# Side-chain swaps in a minibinder against a DUF211 domain-containing protein

Target, a DUF211 domain-containing protein: MARGIRLLVLDVLKPHQPMVTDLALGLSELEGVDGVNITLVEIDKETENVKITIMGDNLDYEEIVRTIEEFGGVVHSIDMVAAGKRIIEEEETPQDKLEEY

Starting binder, 83 residues: SFKRRLEMFKQLVAQFQEMVDELKEEGFKDRRKIEKYEDLVGAPLRRGRELDEEAEDDEELEALIEQAEGWLALFRRYLRALQ

Predicted structure:
Amino acid sequence: MARGIRLLVLDVLKPHQPMVTDLALGLSELEGVDGVNITLVEIDKETENVKITIMGDNLDYEEIVRTIEEFGGVVHSIDMVAAGKRIIEEEETPQDKLEEY
Amino acid sequence: SFKRRLEMFKQLVAQFQEMVDELKEEGFKDRRKIEKYEDLVGAPLRRGRELDEEAEDDEELEALIEQAEGWLALFRRYLRALQ
Repeated sequence: MARGIRLLVLDVLKPHQPMVTDLALGLSELEGVDGVNITLVEIDKETENVKITIMGDNLDYEEIVRTIEEFGGVVHSIDMVAAGKRIIEEEETPQDKLEEY
Repeated sequence: SFKRRLEMFKQLVAQFQEMVDELKEEGFKDRRKIEKYEDLVGAPLRRGRELDEEAEDDEELEALIEQAEGWLALFRRYLRALQ
């Protein structure tokens, strides 16, 4: 049954190597994973902070963390998680709409 | 495979050495940088220890683990001194 964790957004600190491309491919091969996006947030001399978005069915958080750690990353926070049959989106605030004008 | 995972861990340890060298040049004065590097060394070290448990004794792997453990102990000493 297509349930369990279906979306994870993670804040990850990593060294420059292995590259984000290797990490994205490694995560995409995990069971239950449908897709992976990695966005660079900040880069420093020896490190980078990235946002990793993973979508799929019945995602195994511990397996995902283990994989990230094998690639040298450390998960600093879970910024978003969605579970269940339906992914519920964050609602836009009225202030966001008024700022358009 | 063991060989691929060992090579990846070796690459990480080489980068950890660069981080340690940077801290030595700076005199271990930047608490936030030390904390950041402690996190980066600690996480993959757990995976290296798992690799050691899964495979036959490998002298190179054990040496790399011991090296990384020494760096974590060093970071923690300096962090206590910087309170």

The target's site combined nonpolar side chains (Leu13, Pro15, Pro18, Phe71, Val74) with acidic ones on a loop (Asp44, Glu46) and a helix (Glu69, Glu70). The binder met it with helix 1, including positions 4 to 22, and helix 2, including positions 36 to 50.

All structures and outcomes here were computed, and none was confirmed by experiment. Every swap was in the binder, and each mutant was built on and compared with the template, the best design up to that point.

## Met8 to Ile, Glu18 to Ser, Met19 to Phe, Asp21 to Glu

Met8 lay against target Pro18 and Phe71, and Met19 against target Glu46, which Glu18 only grazed. Asp21 had no lasting contact. With these swaps, predicted affinity rose, and the mutant became the template.

Ile8 and Phe19 kept the same partners. Stiffer hydrophobic side chains may have fitted better, and Ser18 removed a negative charge near the target's acidic loop, but no swap could be credited individually.

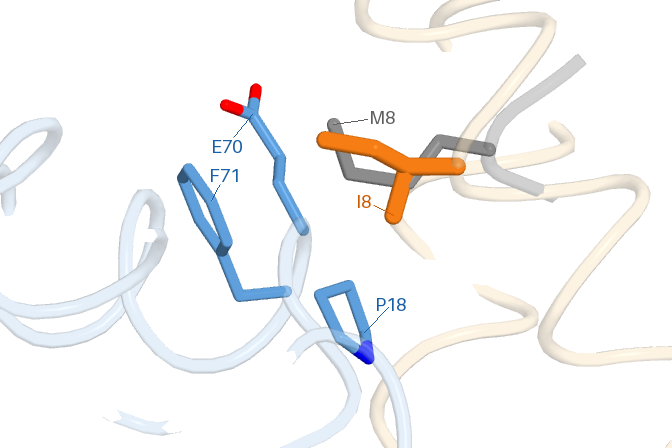
Met8 to Ile beside target Pro18, Glu70 and Phe71, with the old side chain gray, the new one orange and target residues blue. Only one of the repeated predictions is pictured each time, with dashes for its possible hydrogen bonds; only those that persist from model to model count as bonds in the text.

## Lys36 to Ile, Leu40 to Phe

Lys36 touched target Leu13, formed a salt bridge with Asp44 and hydrogen-bonded to Thr47. Leu40 rested on target Leu13, Lys14 and Thr47. The predicted effect on affinity was strongly detrimental.

Ile36 lost the polar links, which a hydrocarbon side chain cannot make. Phe40 additionally reached target Pro15 and Val74, but this wider contact evidently did not rescue the pair.

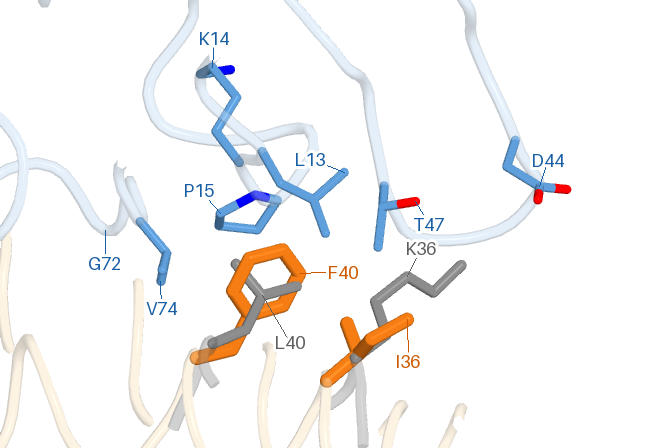
Leu40 to Phe and Lys36 to Ile near target Leu13, Asp44 and Thr47.

## Ser18 to Asp, Glu50 to Asp

Ser18 brushed target Glu46, and Glu50 brushed target Arg66. Swapped into the template, the aspartates left predicted binding about the same, and were not kept.

Asp18 put like charge near target Glu46, while Asp50 fell out of contact. Both positions seemed peripheral enough to tolerate this.

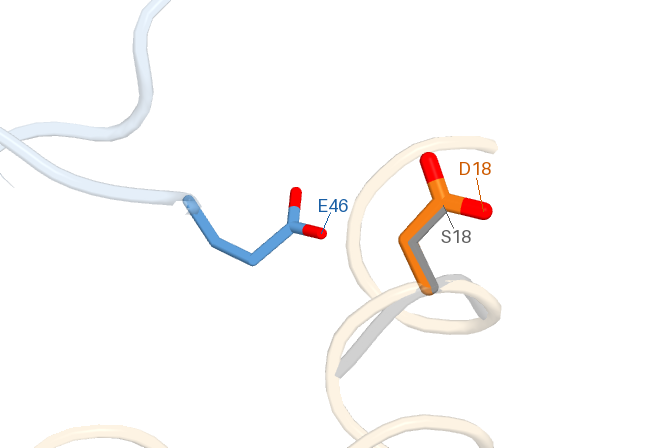
Ser18 to Asp beside target Glu46.

## Arg5 to Leu, Arg47 to Gln

Arg5 formed a salt bridge with target Glu70. Arg47 lay across target Arg66, Glu69 and Glu70, pairing its charge with Glu69. In terms of predicted binding, this mutant was a step backward.

Leu5 and Gln47 each touched only target Glu70. Losing the salt bridges probably outweighed any relief of repulsion between binder Arg47 and target Arg66.

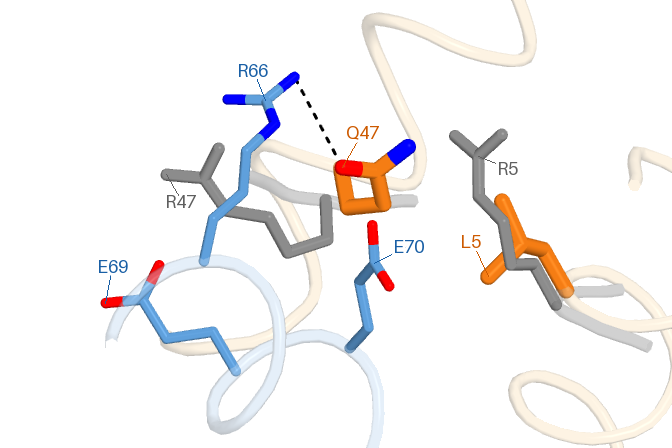
Arg47 to Gln and Arg5 to Leu facing target Arg66, Glu69 and Glu70.

## Gln15 to Asn, Lys36 to His, Leu40 to Val, Ala43 to Gly

Gln15 touched target Pro15 and Gln17 and hydrogen-bonded to the backbone of His16 and Gln17. Lys36 and Leu40 flanked target Leu13, and Ala43 met target Glu69. So modified, the binder's computed affinity fell sharply.

Asn15 retained only the bond to target Gln17, His36 lost the links to Asp44 and Thr47, and Val40 exchanged Lys14 and Thr47 for Pro15. Shorter reach was a plausible cause, and Gly43 may also have loosened the helix.

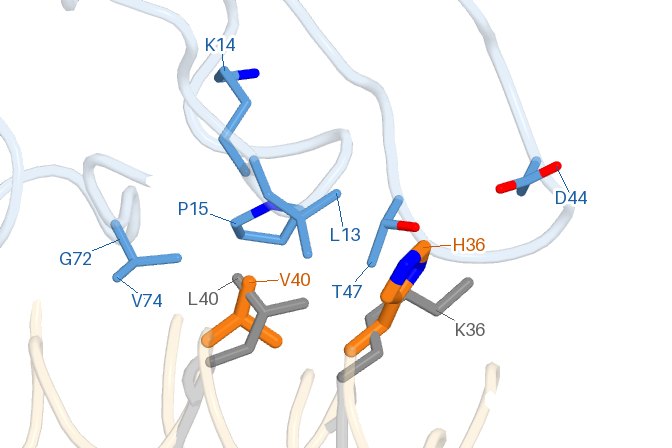
Leu40 to Val and Lys36 to His near target Leu13, Pro15 and Asp44.

## Arg4 to Gln, Ile8 to Val, Gln11 to Ser, Glu50 to Ser

Arg4 paired with target Glu29, Ile8 covered Pro18 and Phe71, Gln11 touched Gln17 and Pro18, and Glu50 skimmed Arg66. The expected effect on affinity was detrimental.

Gln4 and Ser50 made no lasting contact, Ser11 hardly reached the target, and Val8 lost target Phe71. Binder Arg5 also lost its salt bridge, so weaker charge pairing and thinner packing may both have contributed.

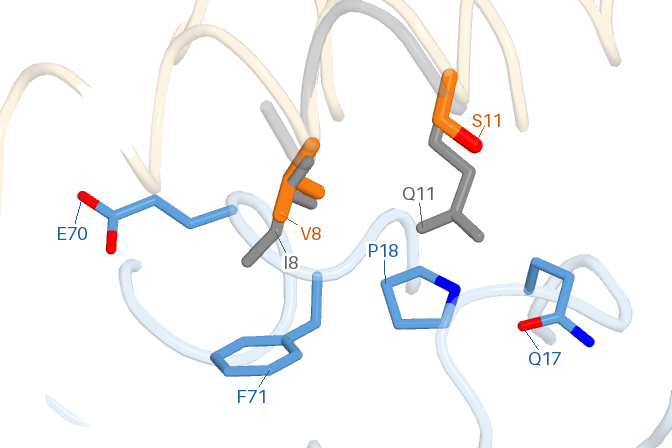
Ile8 to Val and Gln11 to Ser near target Gln17, Pro18 and Phe71.

## Arg47 to Lys, Glu50 to Ile

Arg47 spanned target Arg66, Glu69 and Glu70, with Glu50 at the fringe of Arg66. Placed in the template, these swaps impaired modelled binding.

Lys47 touched target Glu69 without a salt bridge, and Ile50 made no lasting contact. Positive charge alone may have been insufficient at 47, where arginine offers a broad guanidinium group, though Ile50 could have shared the blame.

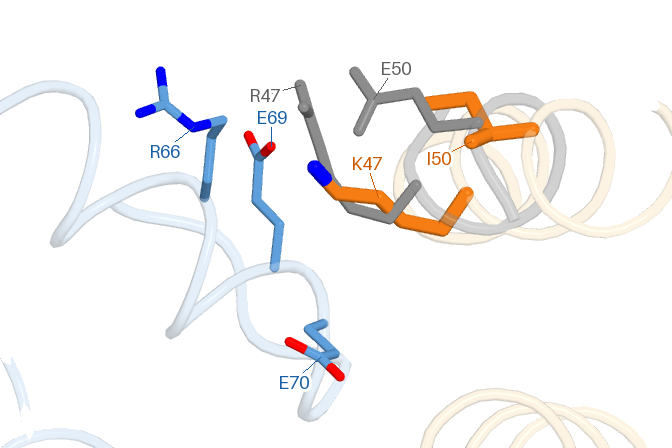
Arg47 to Lys and Glu50 to Ile near target Arg66, Glu69 and Glu70.

## Arg4 to Phe, Ile8 to Leu, Phe19 to Trp, Leu40 to Gln

Arg4 paired with target Glu29, Ile8 met Pro18 and Phe71, Phe19 met Glu46, and Leu40 met Leu13, Lys14 and Thr47. For predicted binding, this was a large step backward.

The complex could not be modelled reliably, so contacts offered no explanation. Placing polar Gln40 against target Leu13 was one possible cost.

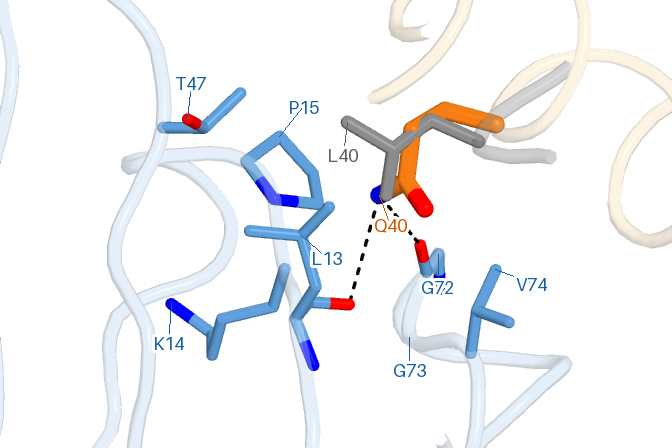
Leu40 to Gln near target Leu13, Lys14 and Thr47.

## Ile8 to Met, Leu40 to Tyr

Ile8 sat on target Pro18 and Phe71, and Leu40 on target Leu13, Lys14 and Thr47. Through these swaps, predicted affinity dropped steeply.

No trustworthy binding arrangement emerged. Since the starting design had accommodated Met8, suspicion fell mainly on Tyr40, whose ring may have fitted poorly in leucine's place.

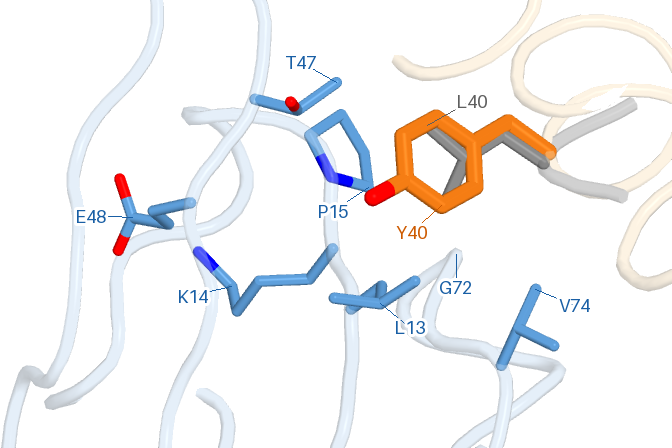
Leu40 to Tyr near target Leu13, Pro15 and Val74.

## Gln11 to Ser, Pro44 to Ala

Gln11 leaned on target Gln17 and Pro18, and Pro44 on target Gly72. The computed effect on affinity was beneficial, and this mutant became the template.

Ser11 left the interface and Ala44 only grazed target Glu69, while binder Asp39 gained a hydrogen bond to target His76 and binder Ala43 reached target Val74. Proline disrupts helical hydrogen bonding, so its removal may have let helix 2 settle. Ser11 had also appeared in a weaker mutant, and neither swap was tested alone.

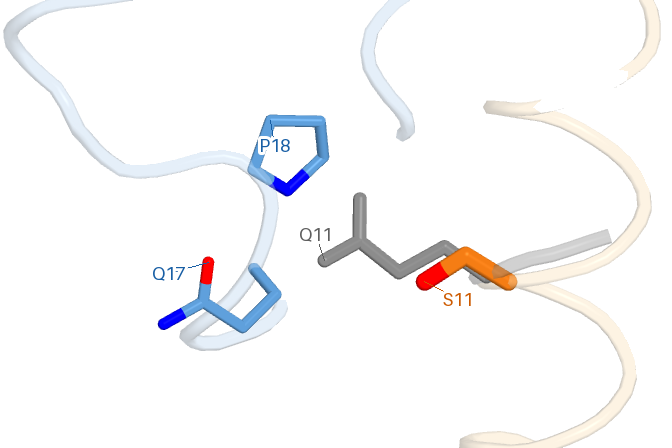
Gln11 to Ser beside target Gln17 and Pro18.

## Arg46 to Ile, Arg47 to Tyr

Both arginines formed salt bridges with target Glu69. Introduced into the new template, the swaps severely impaired predicted binding.

Ile46 lost contact, Tyr47 touched only target Glu70, and the salt bridges from binder Arg4 and Arg5 vanished too. The target's acidic helix was probably left without suitable partners.

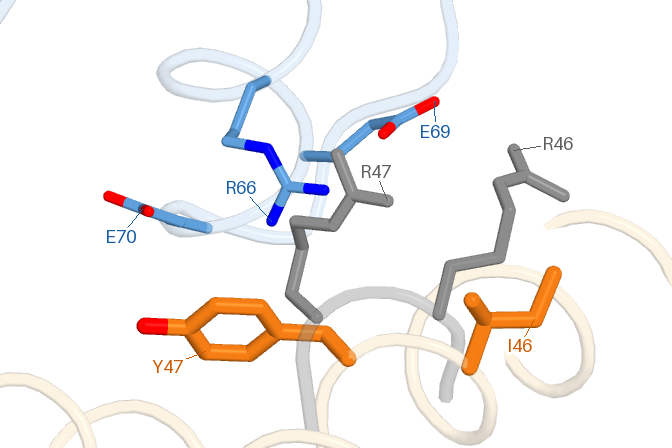
Arg47 to Tyr and Arg46 to Ile facing target Arg66, Glu69 and Glu70.

## Leu12 to Val, Glu22 to Gln

Leu12 rested on target Gly72, and Glu22 sat near the like charge of target Glu46. In predicted binding, the mutant was neither a clear gain nor a clear loss, so the template stayed.

Val12 still met target Gly72, and Gln22 touched target Lys45. A smaller hydrophobic residue apparently sufficed at 12, and removing the charge at 22 brought no evident benefit.

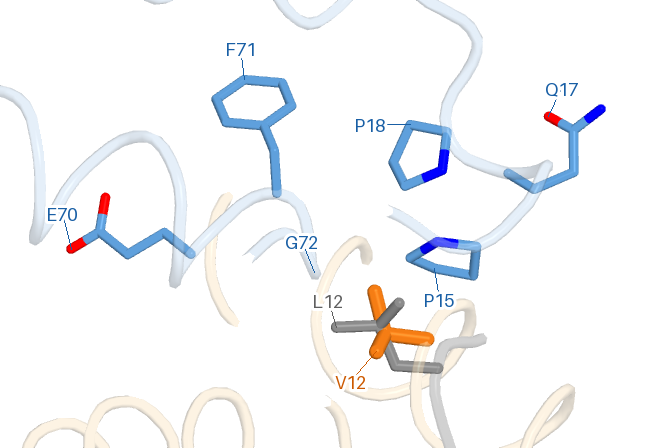
Leu12 to Val near target Phe71 and Gly72.

## Ile8 to Tyr, Leu12 to Gln, Asp39 to Ala, Leu40 to Met

Ile8 covered target Pro18 and Phe71, Leu12 met Gly72, and Asp39 hydrogen-bonded to His76. Leu40 now touched target Leu13, Lys14, Gly73 and Val74. With these swaps, modelled affinity fell a long way.

Tyr8 lost target Pro18, Ala39 lost the hydrogen bond, and Met40 traded target Gly73 and Val74 for Pro15 and Thr47. Gln12's new bonds to the backbone of target Glu69 and Glu70 seemingly could not compensate.

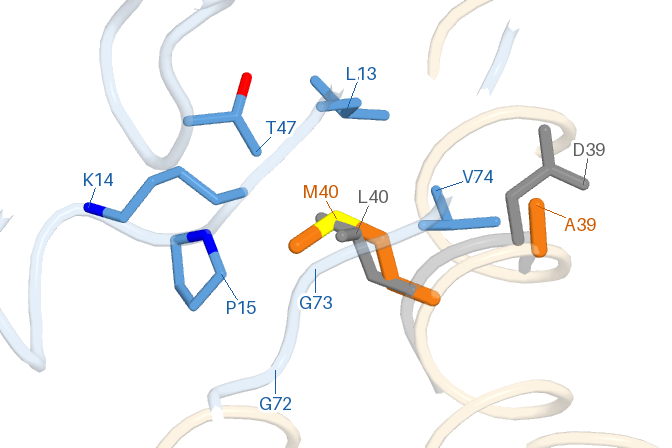
Leu40 to Met and Asp39 to Ala near target Leu13, Gly73 and Val74.

## Arg5 to Glu, Ile8 to Phe, Ser18 to Glu, Phe19 to Met

Arg5 paired with target Glu70, Ile8 met Pro18 and Phe71, and Ser18 and Phe19 bordered Glu46. The expected effect on affinity was highly detrimental.

Phe8 and Met19 broadened their contacts, but Glu5 lost its partner and Glu18 brought like charge near target Glu46. Because Glu18 and Met19 had been present at the start, the charge reversal at 5 or the bulk at 8 seemed likelier causes.

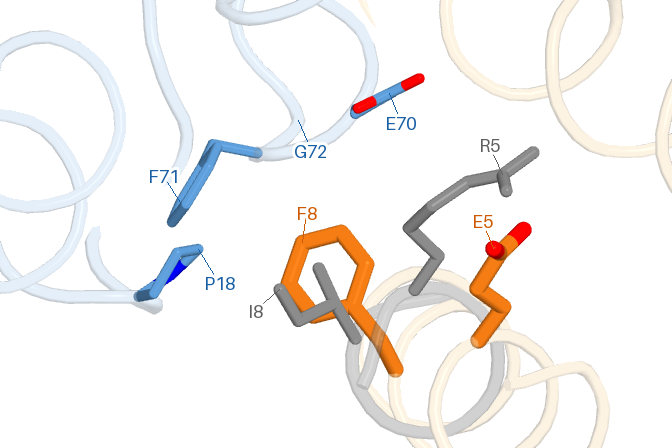
Ile8 to Phe and Arg5 to Glu near target Pro18, Glu70 and Phe71.

## Arg5 to Ala, Phe19 to Arg, Ala44 to Pro, Arg47 to Leu

Arg5 and Arg47 paired with target Glu70 and Glu69, respectively. Phe19 lay on target Glu46, and Ala44 skimmed Glu69. Swapped in together, these changes greatly impaired computed binding.

The binder's position was too uncertain to assign contacts. Removing the arginines facing the acidic helix and restoring proline were plausible contributors.

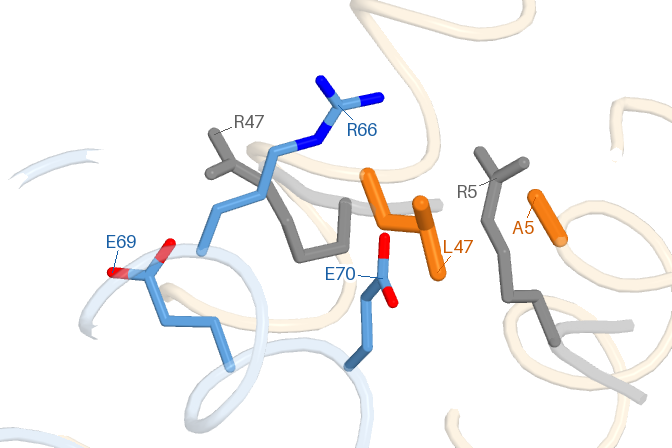
Arg47 to Leu and Arg5 to Ala near target Arg66, Glu69 and Glu70.

## Lys36 to Leu, Arg47 to Tyr

Lys36 touched target Leu13 and paired with Asp44, while Arg47 paired with target Glu69. For predicted binding, this was a major step backward.

Leu36 kept only target Leu13, and Tyr47 only Glu70. The salt bridges from binder Arg4 and Arg5 also disappeared, suggesting that disrupted charge pairing affected both helices.

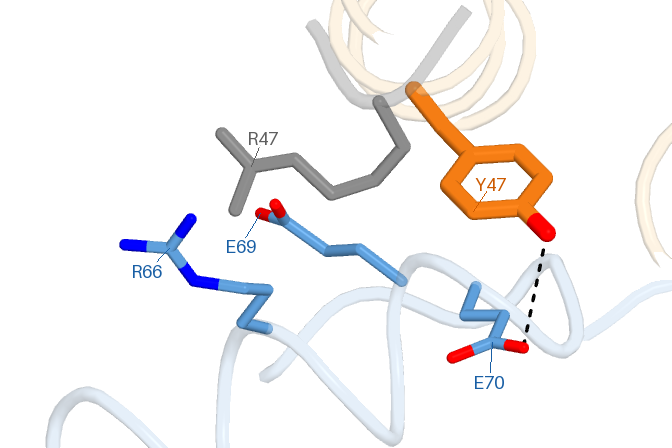
Arg47 to Tyr facing target Arg66, Glu69 and Glu70.

## The final design

The best design carried Met8 to Ile, Gln11 to Ser, Glu18 to Ser, Met19 to Phe, Asp21 to Glu and Pro44 to Ala. It was predicted to bind better than the start, with a confidently modelled interface.

Final sequence: SFKRRLEIFKSLVAQFQSFVEELKEEGFKDRRKIEKYEDLVGAALRRGRELDEEAEDDEELEALIEQAEGWLALFRRYLRALQ

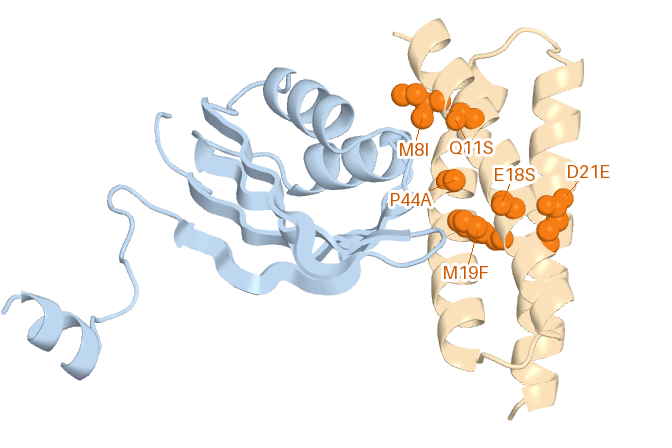
The whole final complex, with the target pale blue, the binder pale orange and side chains that differ from the start as orange spheres.

## What this target wants from a binder

Swaps always came in groups, so each positional preference was an inference. The predictions favored long, positively charged binder residues opposite the target's acids: Arg4 at Glu29, Arg5 at Glu70, Lys36 at Asp44, and Arg46 and Arg47 at Glu69. Even lysine appeared a poor substitute at 47.

Among the binder's nonpolar positions, they favored leucine at 40 against target Leu13 and Val74, isoleucine at 8 against Pro18 and Phe71, and leucine or valine at 12 against Gly72. The best design also had Phe19 on target Glu46, with Gln15 and Asp39 hydrogen-bonding to target Gln17 and His76. Binder positions 18, 22 and 50 looked more forgiving.

The predictions argued against removing those positive charges, against proline at 44, and against aromatic rings at 8 or 40, even when they touched more of the target. Every mutant that replaced binder Leu40, whether with a larger, smaller or more polar residue, was predicted to bind far worse.